# Side-chain recognition between a nanobody and a DUF2442 protein

The target is a DUF2442 domain-containing protein from Pseudomonadota, possibly one domain of a longer chain.

Target sequence: MRDVIPLPGYRLAVRFHDGTAGTVDMAAMITAPTAGVFARLRDPAEFARVHVLYGVVTWPGEIDLAPDAMHDALAATGEWVLAA

Starting sequence of the binder, a 126-residue nanobody: EVQLLESGGGEVQPGGSLRLSCAASGFTISNAYMSWYRQAPGKQREWVSQIGPNGGTQYAESVKGRFTISRDNAKNTLYLQMSSLRAEDTAVYYCAAVELFYDDDSGHPVDFERYWGQGTLVTVKP

Here is the predicted structure of the unmutated complex.
């Protein structure tokens, strides 16, 4: 079962069904002027509403993260740092 | 076995105060991310506050300035001091914890565990 948990500093703890796990660091992307729809997640209460929907890390308002890119990054180093 | 046991809930009048406690066993809270969530009847569970291992705190905008999260590492206990309570604060309050596990060589997180308490009811009279 795929899990996602919000952590302080715009980070997520994530676990895939195959046991691959690690952290996603969204701080640079969320706080950048180019954040677009992700700018709403600067509010910690909105960031904390992260959940899994159909196997995808998702926030209300159809904000989500690509699962294949996340998996590849975590499998390589245990971390995915999203660039601005 | 990990347990989180909340206490301190009850009835209070608007403007009143309550202090919630969450006694943890089976892990050390000083190394964990500790949070309070709440769920009002018929509503989704929502995040209220969190405190990290380094002592950094965050609050939902709806409670900022009225609620204070804290912990006592010697007692392995998390607290939520609530003041200026309003009817919309009526909910079951849940303690939650996340432990991260790190790879010794890289120092990166490679696993985690999530724990929930059973909740304590706070009722603010209309």

Numbering is sequential along each chain and follows no antibody scheme. The target site lies largely on strands, where nonpolar I5, L7 and A13 mix with polar R11, R15 and T23. It extends to loop residue P8 and helical residues P44, A45, A48 and T77.

Every structure and effect described here is computed, not measured. Each round modifies the parent sequence, the best design so far, and is compared with it.

## 1. F112->I

With F112->I in CDR3, the modelled complex seems more loosely bound. In the parent, F112 rests on target D3, I5, A13, V14 and R15, and its backbone hydrogen-bonds to R15. The variant has no reliable pose, suggesting that branched isoleucine cannot replace the flat ring across these strands.

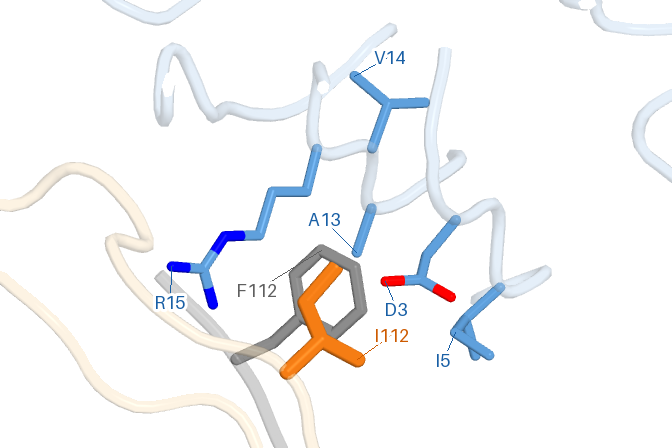
F112->I beside target D3, I5, A13, V14 and R15, with the old side chain gray, the new one orange and target residues blue. Here and below, any dashes link polar atoms that lie close in one sampled model; the text follows the consensus of the predictions, so the two can differ.

## 2. Q58->P

Predicted binding with Q58->P in CDR2 worsens. The glutamine lies against target P44, whereas the variant cannot be placed with confidence. Proline restricts the backbone and lacks an amide hydrogen, so it may distort this part of the binder.

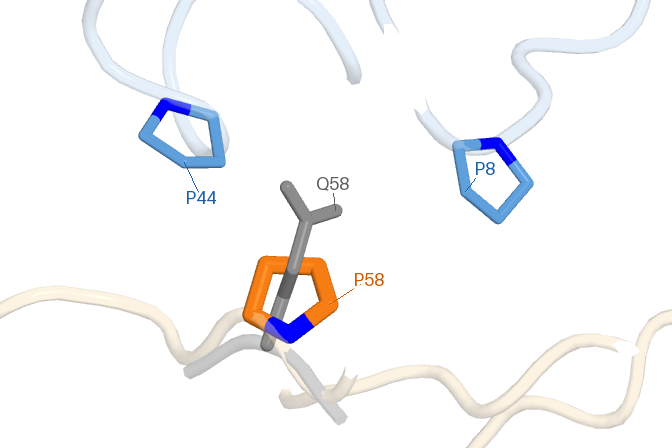
Q58->P with target P8 and P44.

## 3. H108->T

The computed verdict on H108->T in CDR3 is detrimental. The histidine hydrogen-bonds to the backbone of target T77, and with threonine the binding geometry becomes uncertain. Threonine can also form hydrogen bonds but may be too short to make this one.

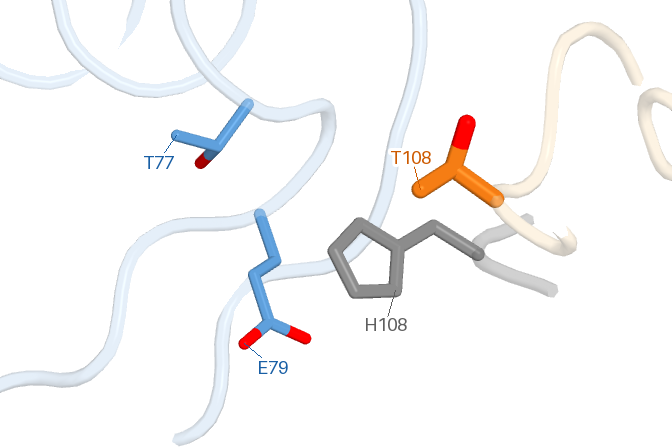
H108->T with target T77 and E79.

## 4. Q50->Y and F112->K

With Q50->Y in CDR2 and F112->K in CDR3, predicted affinity for the target worsens. The parent sets Q50 against target P8 and F112 across the strands; the variant finds no convincing fit. Placing a charge on largely nonpolar surface is a plausible cost, although the two effects cannot be separated.

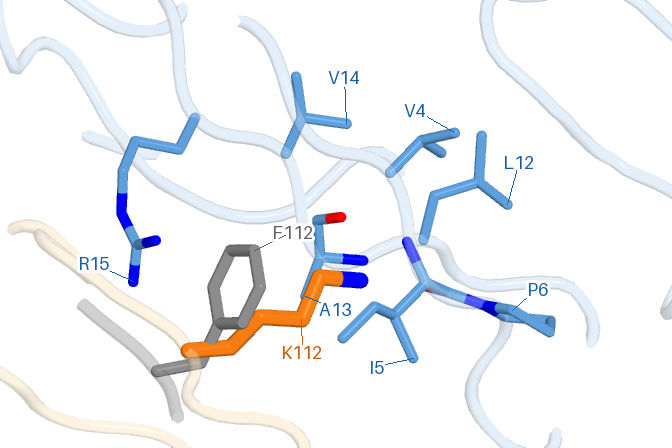
F112->K, laid onto the parent's pose, with target residues including I5, A13, V14 and R15.

## 5. P109->H and V110->L

For P109->H with V110->L, both in CDR3, the model expects binding to fall. Binder P109 sits on target T23, while V110 only grazes target A21. No dependable pose emerges for the pair. Losing the proline could cost both a contact and loop rigidity, but this round alone cannot assign the cause.

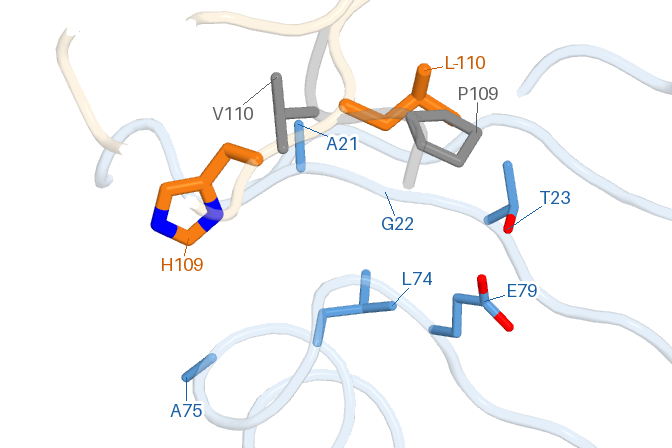
P109->H and V110->L, laid onto the parent's pose, with target residues including A21, T23 and E79.

## 6. D111->E

With D111->E in CDR3, the predicted complex seems less tightly bound. The aspartate forms a salt bridge with target R15, and the variant's placement is uncertain. Glutamate keeps the charge but adds a methylene group, so the pairing probably depends on reach as well as charge.

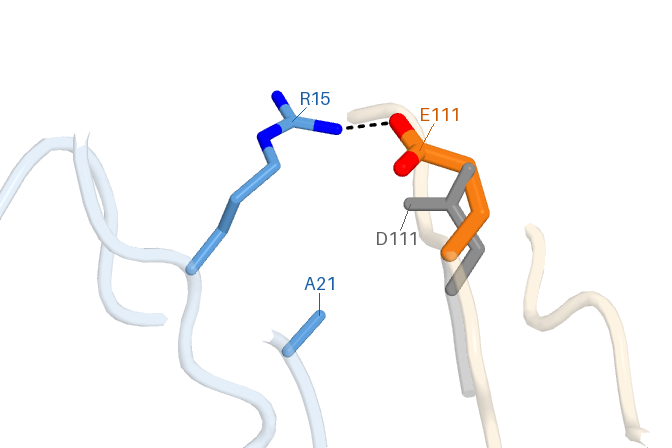
D111->E with target R15 and A21.

## 7. V110->L

Modelled binding with V110->L alone holds about level. Leucine, like valine, just brushes target A21. This tolerance points to P109->H as the likelier cause of the loss in round 5. The starting design remains the parent sequence.

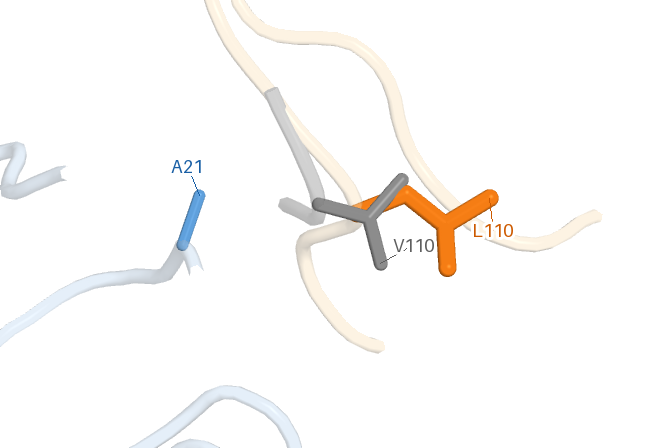
V110->L with target A21.

## 8. R114->F

The computed verdict on R114->F in CDR3 is strongly beneficial. Both side chains lie against target I5, but a nonpolar ring is presumably a better partner for isoleucine than charged arginine is. The gain comes even though binder F112 loses contact with target D3. F114 enters the parent sequence.

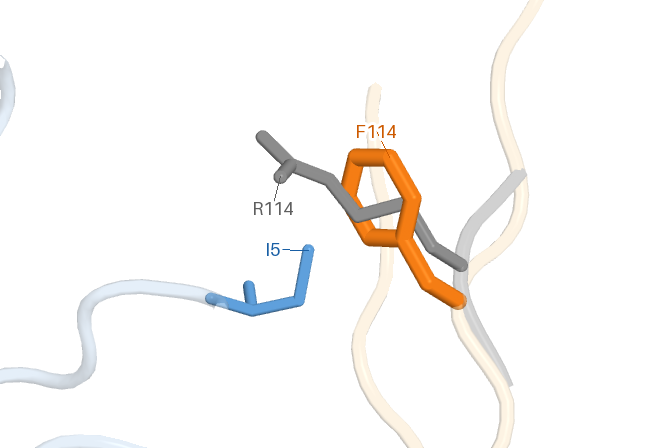
R114->F with target I5.

## 9. V110->S

With V110->S, predicted affinity is roughly maintained. Serine gives up the marginal contact with target A21, and the binder shifts. Its framework residue W47 moves from target P44 and A45 to P6, its Q50 trades target P8 for a hydrogen bond to the P6 backbone, and its F112 reaches target A21. These changes may offset one another. The parent sequence keeps valine.

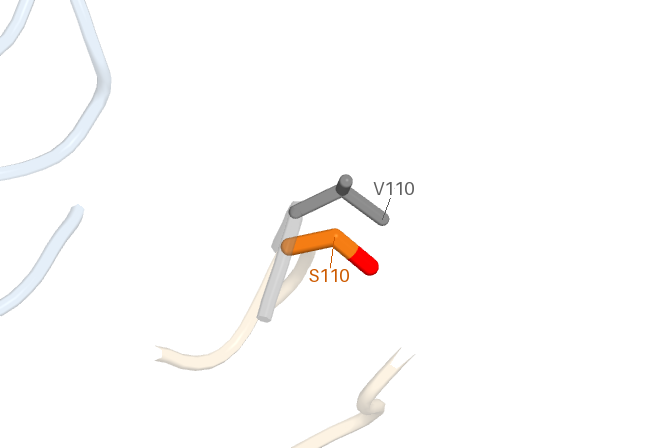
V110->S, with the old binder laid onto the new pose and no target residue close enough to draw.

## 10. P109->N and F112->W

For P109->N with F112->W, the model expects binding to fall sharply. Asparagine loses the contacts that proline makes with target T23, G78 and E79. Tryptophan keeps target A13 but leaves I5, V14 and R15 for L7, G22 and a hydrogen bond to T23. The pose shifts, again bringing binder W47 and Q50 to target P6. The larger ring may not fit the original site, or the loop may lose its shape without proline.

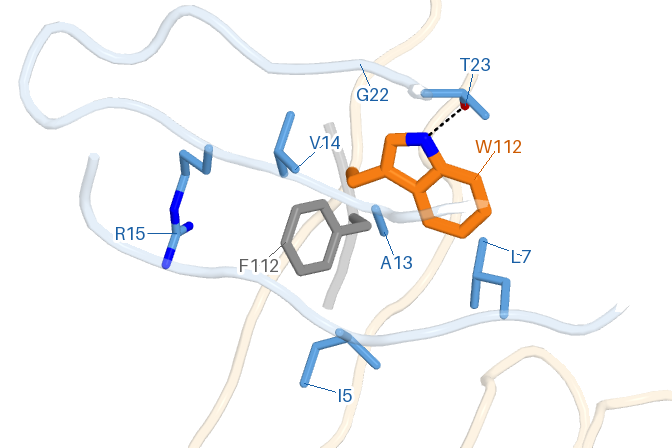
F112->W with target I5, L7, A13, V14, R15, G22 and T23.

## 11. Q50->L

With Q50->L, the modelled complex seems about as tightly bound. Leucine meets target P8 as glutamine does, while binder Q58 gains contact with P8 and binder L100 loses target T23. Making position 50 nonpolar at a similar size apparently adds little, and the substitution is not kept.

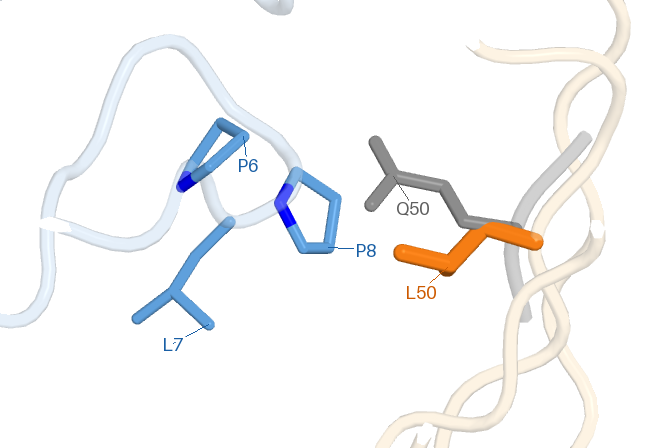
Q50->L with target P6, L7 and P8.

## 12. P53->E

Predicted binding with P53->E in CDR2 improves. Neither residue makes a lasting contact with the target, so the contacts do not explain the gain. A freer backbone or the added negative charge may contribute. E53 joins F114 in the parent sequence.

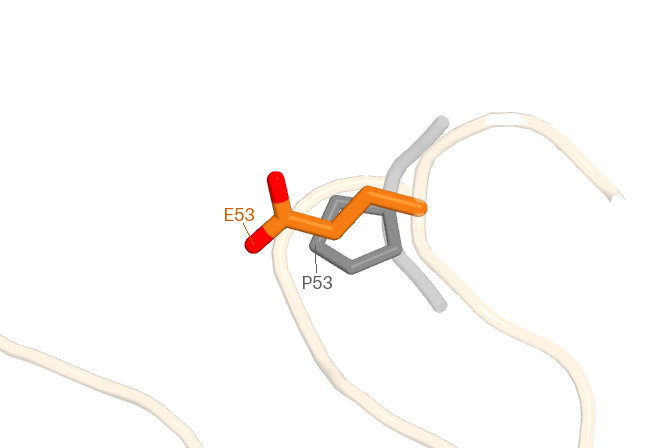
P53->E, with no target residue close enough to draw.

## 13. L100->Y

The computed verdict on L100->Y in CDR3 is strongly detrimental. Leucine nestles against target L7 and T23, whereas the tyrosine variant has no trustworthy pose. Its longer, rigid side chain may crowd the strand surface.

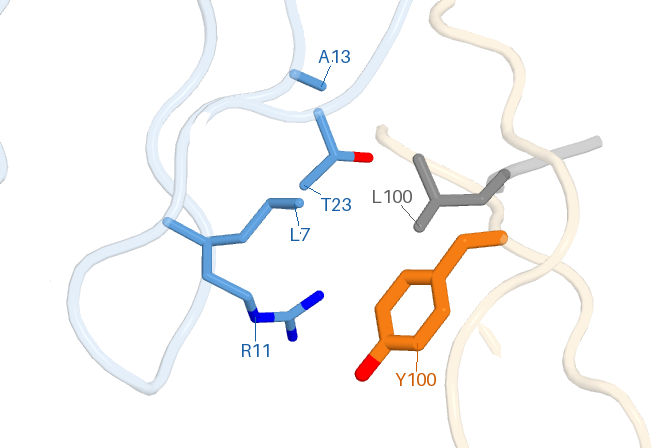
L100->Y with target L7, R11, A13 and T23.

## 14. H108->W and F112->Y

With H108->W and F112->Y, predicted affinity worsens greatly. In the parent, H108 touches target T77 and hydrogen-bonds to its backbone, while F112 covers target I5, A13, V14 and R15. The variant cannot be positioned reliably. Tryptophan's bulk could disrupt the hydrogen bond, and tyrosine's hydroxyl could be buried without a partner, but neither effect is isolated.

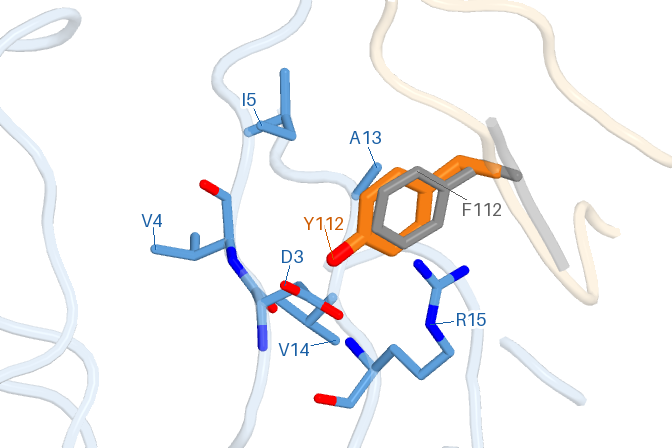
F112->Y, laid onto the parent's pose, with target residues including I5, A13, V14 and R15.

## 15. G52->D and G107->P

For G52->D in CDR2 with G107->P in CDR3, the model expects binding to fall steeply. Aspartate rests on target P8, which glycine only skims, and position 107 makes no steady contact either way. The pose shifts: binder Q58 leaves target P44, binder L100 leaves target T23, and binder H108 gains target E79 but loses its hydrogen bond to T77. Either glycine may provide room or a backbone shape that its replacement cannot.

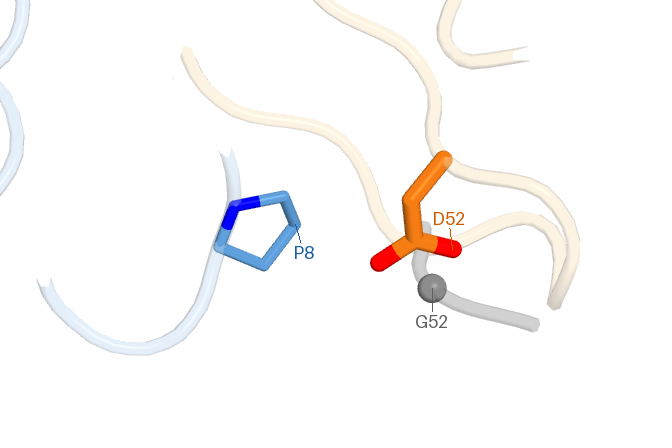
G52->D with target P8.

## 16. Y33->S and Q50->W

With Y33->S in CDR1 and Q50->W in CDR2, the modelled complex seems more tightly bound. Serine keeps target P8 but gives up tyrosine's contact with L7 and hydrogen bond to R11. Tryptophan spreads over target P6, L7, P8 and A48, where glutamine reaches only P8. The small serine may make room for this broad nonpolar contact, although neither substitution can be credited alone. Both enter the parent sequence.

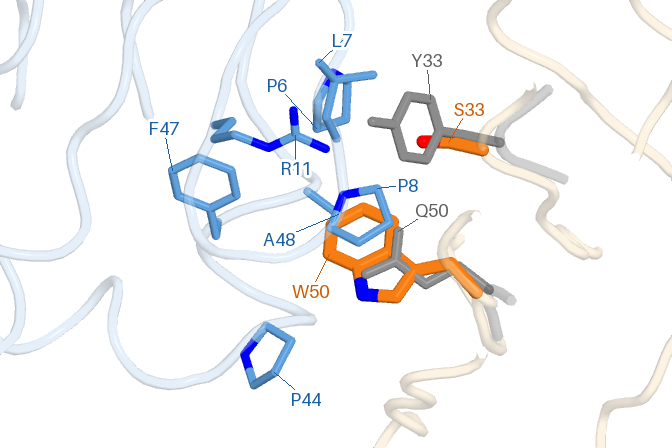
Q50->W and Y33->S with target residues including P6, L7, P8, R11 and A48.

## 17. W50->Q and D111->G

Predicted binding with W50->Q and D111->G worsens greatly. Glutamine retains only target P8, losing P6, L7 and A48. Glycine replaces the salt bridge to target R15 with a glancing contact at A21. Both losses plausibly matter, in unknown proportion, and the parent sequence stands.

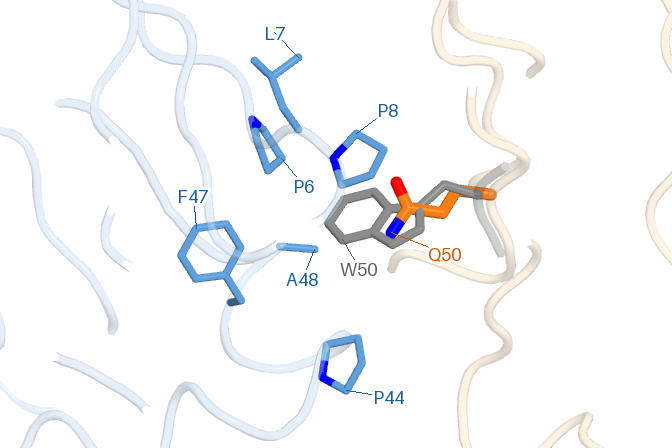
W50->Q with target P6, L7, P8, P44, F47 and A48.

## The resulting design

The best design is that of round 16, which carries Y33->S, Q50->W, P53->E and R114->F. It is predicted to bind far better than the starting design, and its interface is modelled with confidence.

Final sequence: EVQLLESGGGEVQPGGSLRLSCAASGFTISNASMSWYRQAPGKQREWVSWIGENGGTQYAESVKGRFTISRDNAKNTLYLQMSSLRAEDTAVYYCAAVELFYDDDSGHPVDFEFYWGQGTLVTVKP

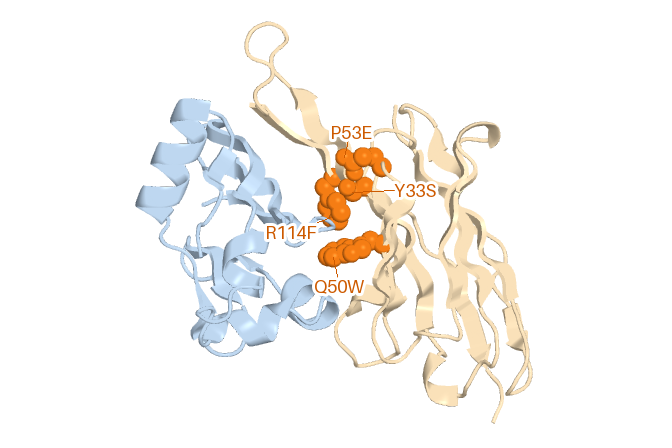
The whole final complex, with the target pale blue, the binder pale orange and side chains that differ from the start as orange spheres.

## What this target wants from a binder

The predictions favor a CDR3 that covers the target's strands with closely fitted nonpolar side chains: phenylalanine at 112 over target I5 and A13 to R15, phenylalanine at 114 against I5, and leucine at 100 and proline at 109 against T23. Two polar contacts accompany them, from binder D111 to target R15 and from binder H108 to the backbone of target T77.

Around target P8 and the nearby helix, they favor tryptophan at binder position 50 paired with serine at 33, alongside W47 and Q58. Glutamate is preferred to proline at 53 without a direct contact, and position 110 tolerates valine, leucine or serine.

The predictions argue against proline at 58, tyrosine at 100, threonine at 108, glutamate at 111 and isoleucine at 112. Every other replacement tried at binder F112, and those at P109, G52 and G107, also fares worse, though only paired substitutions supply that evidence.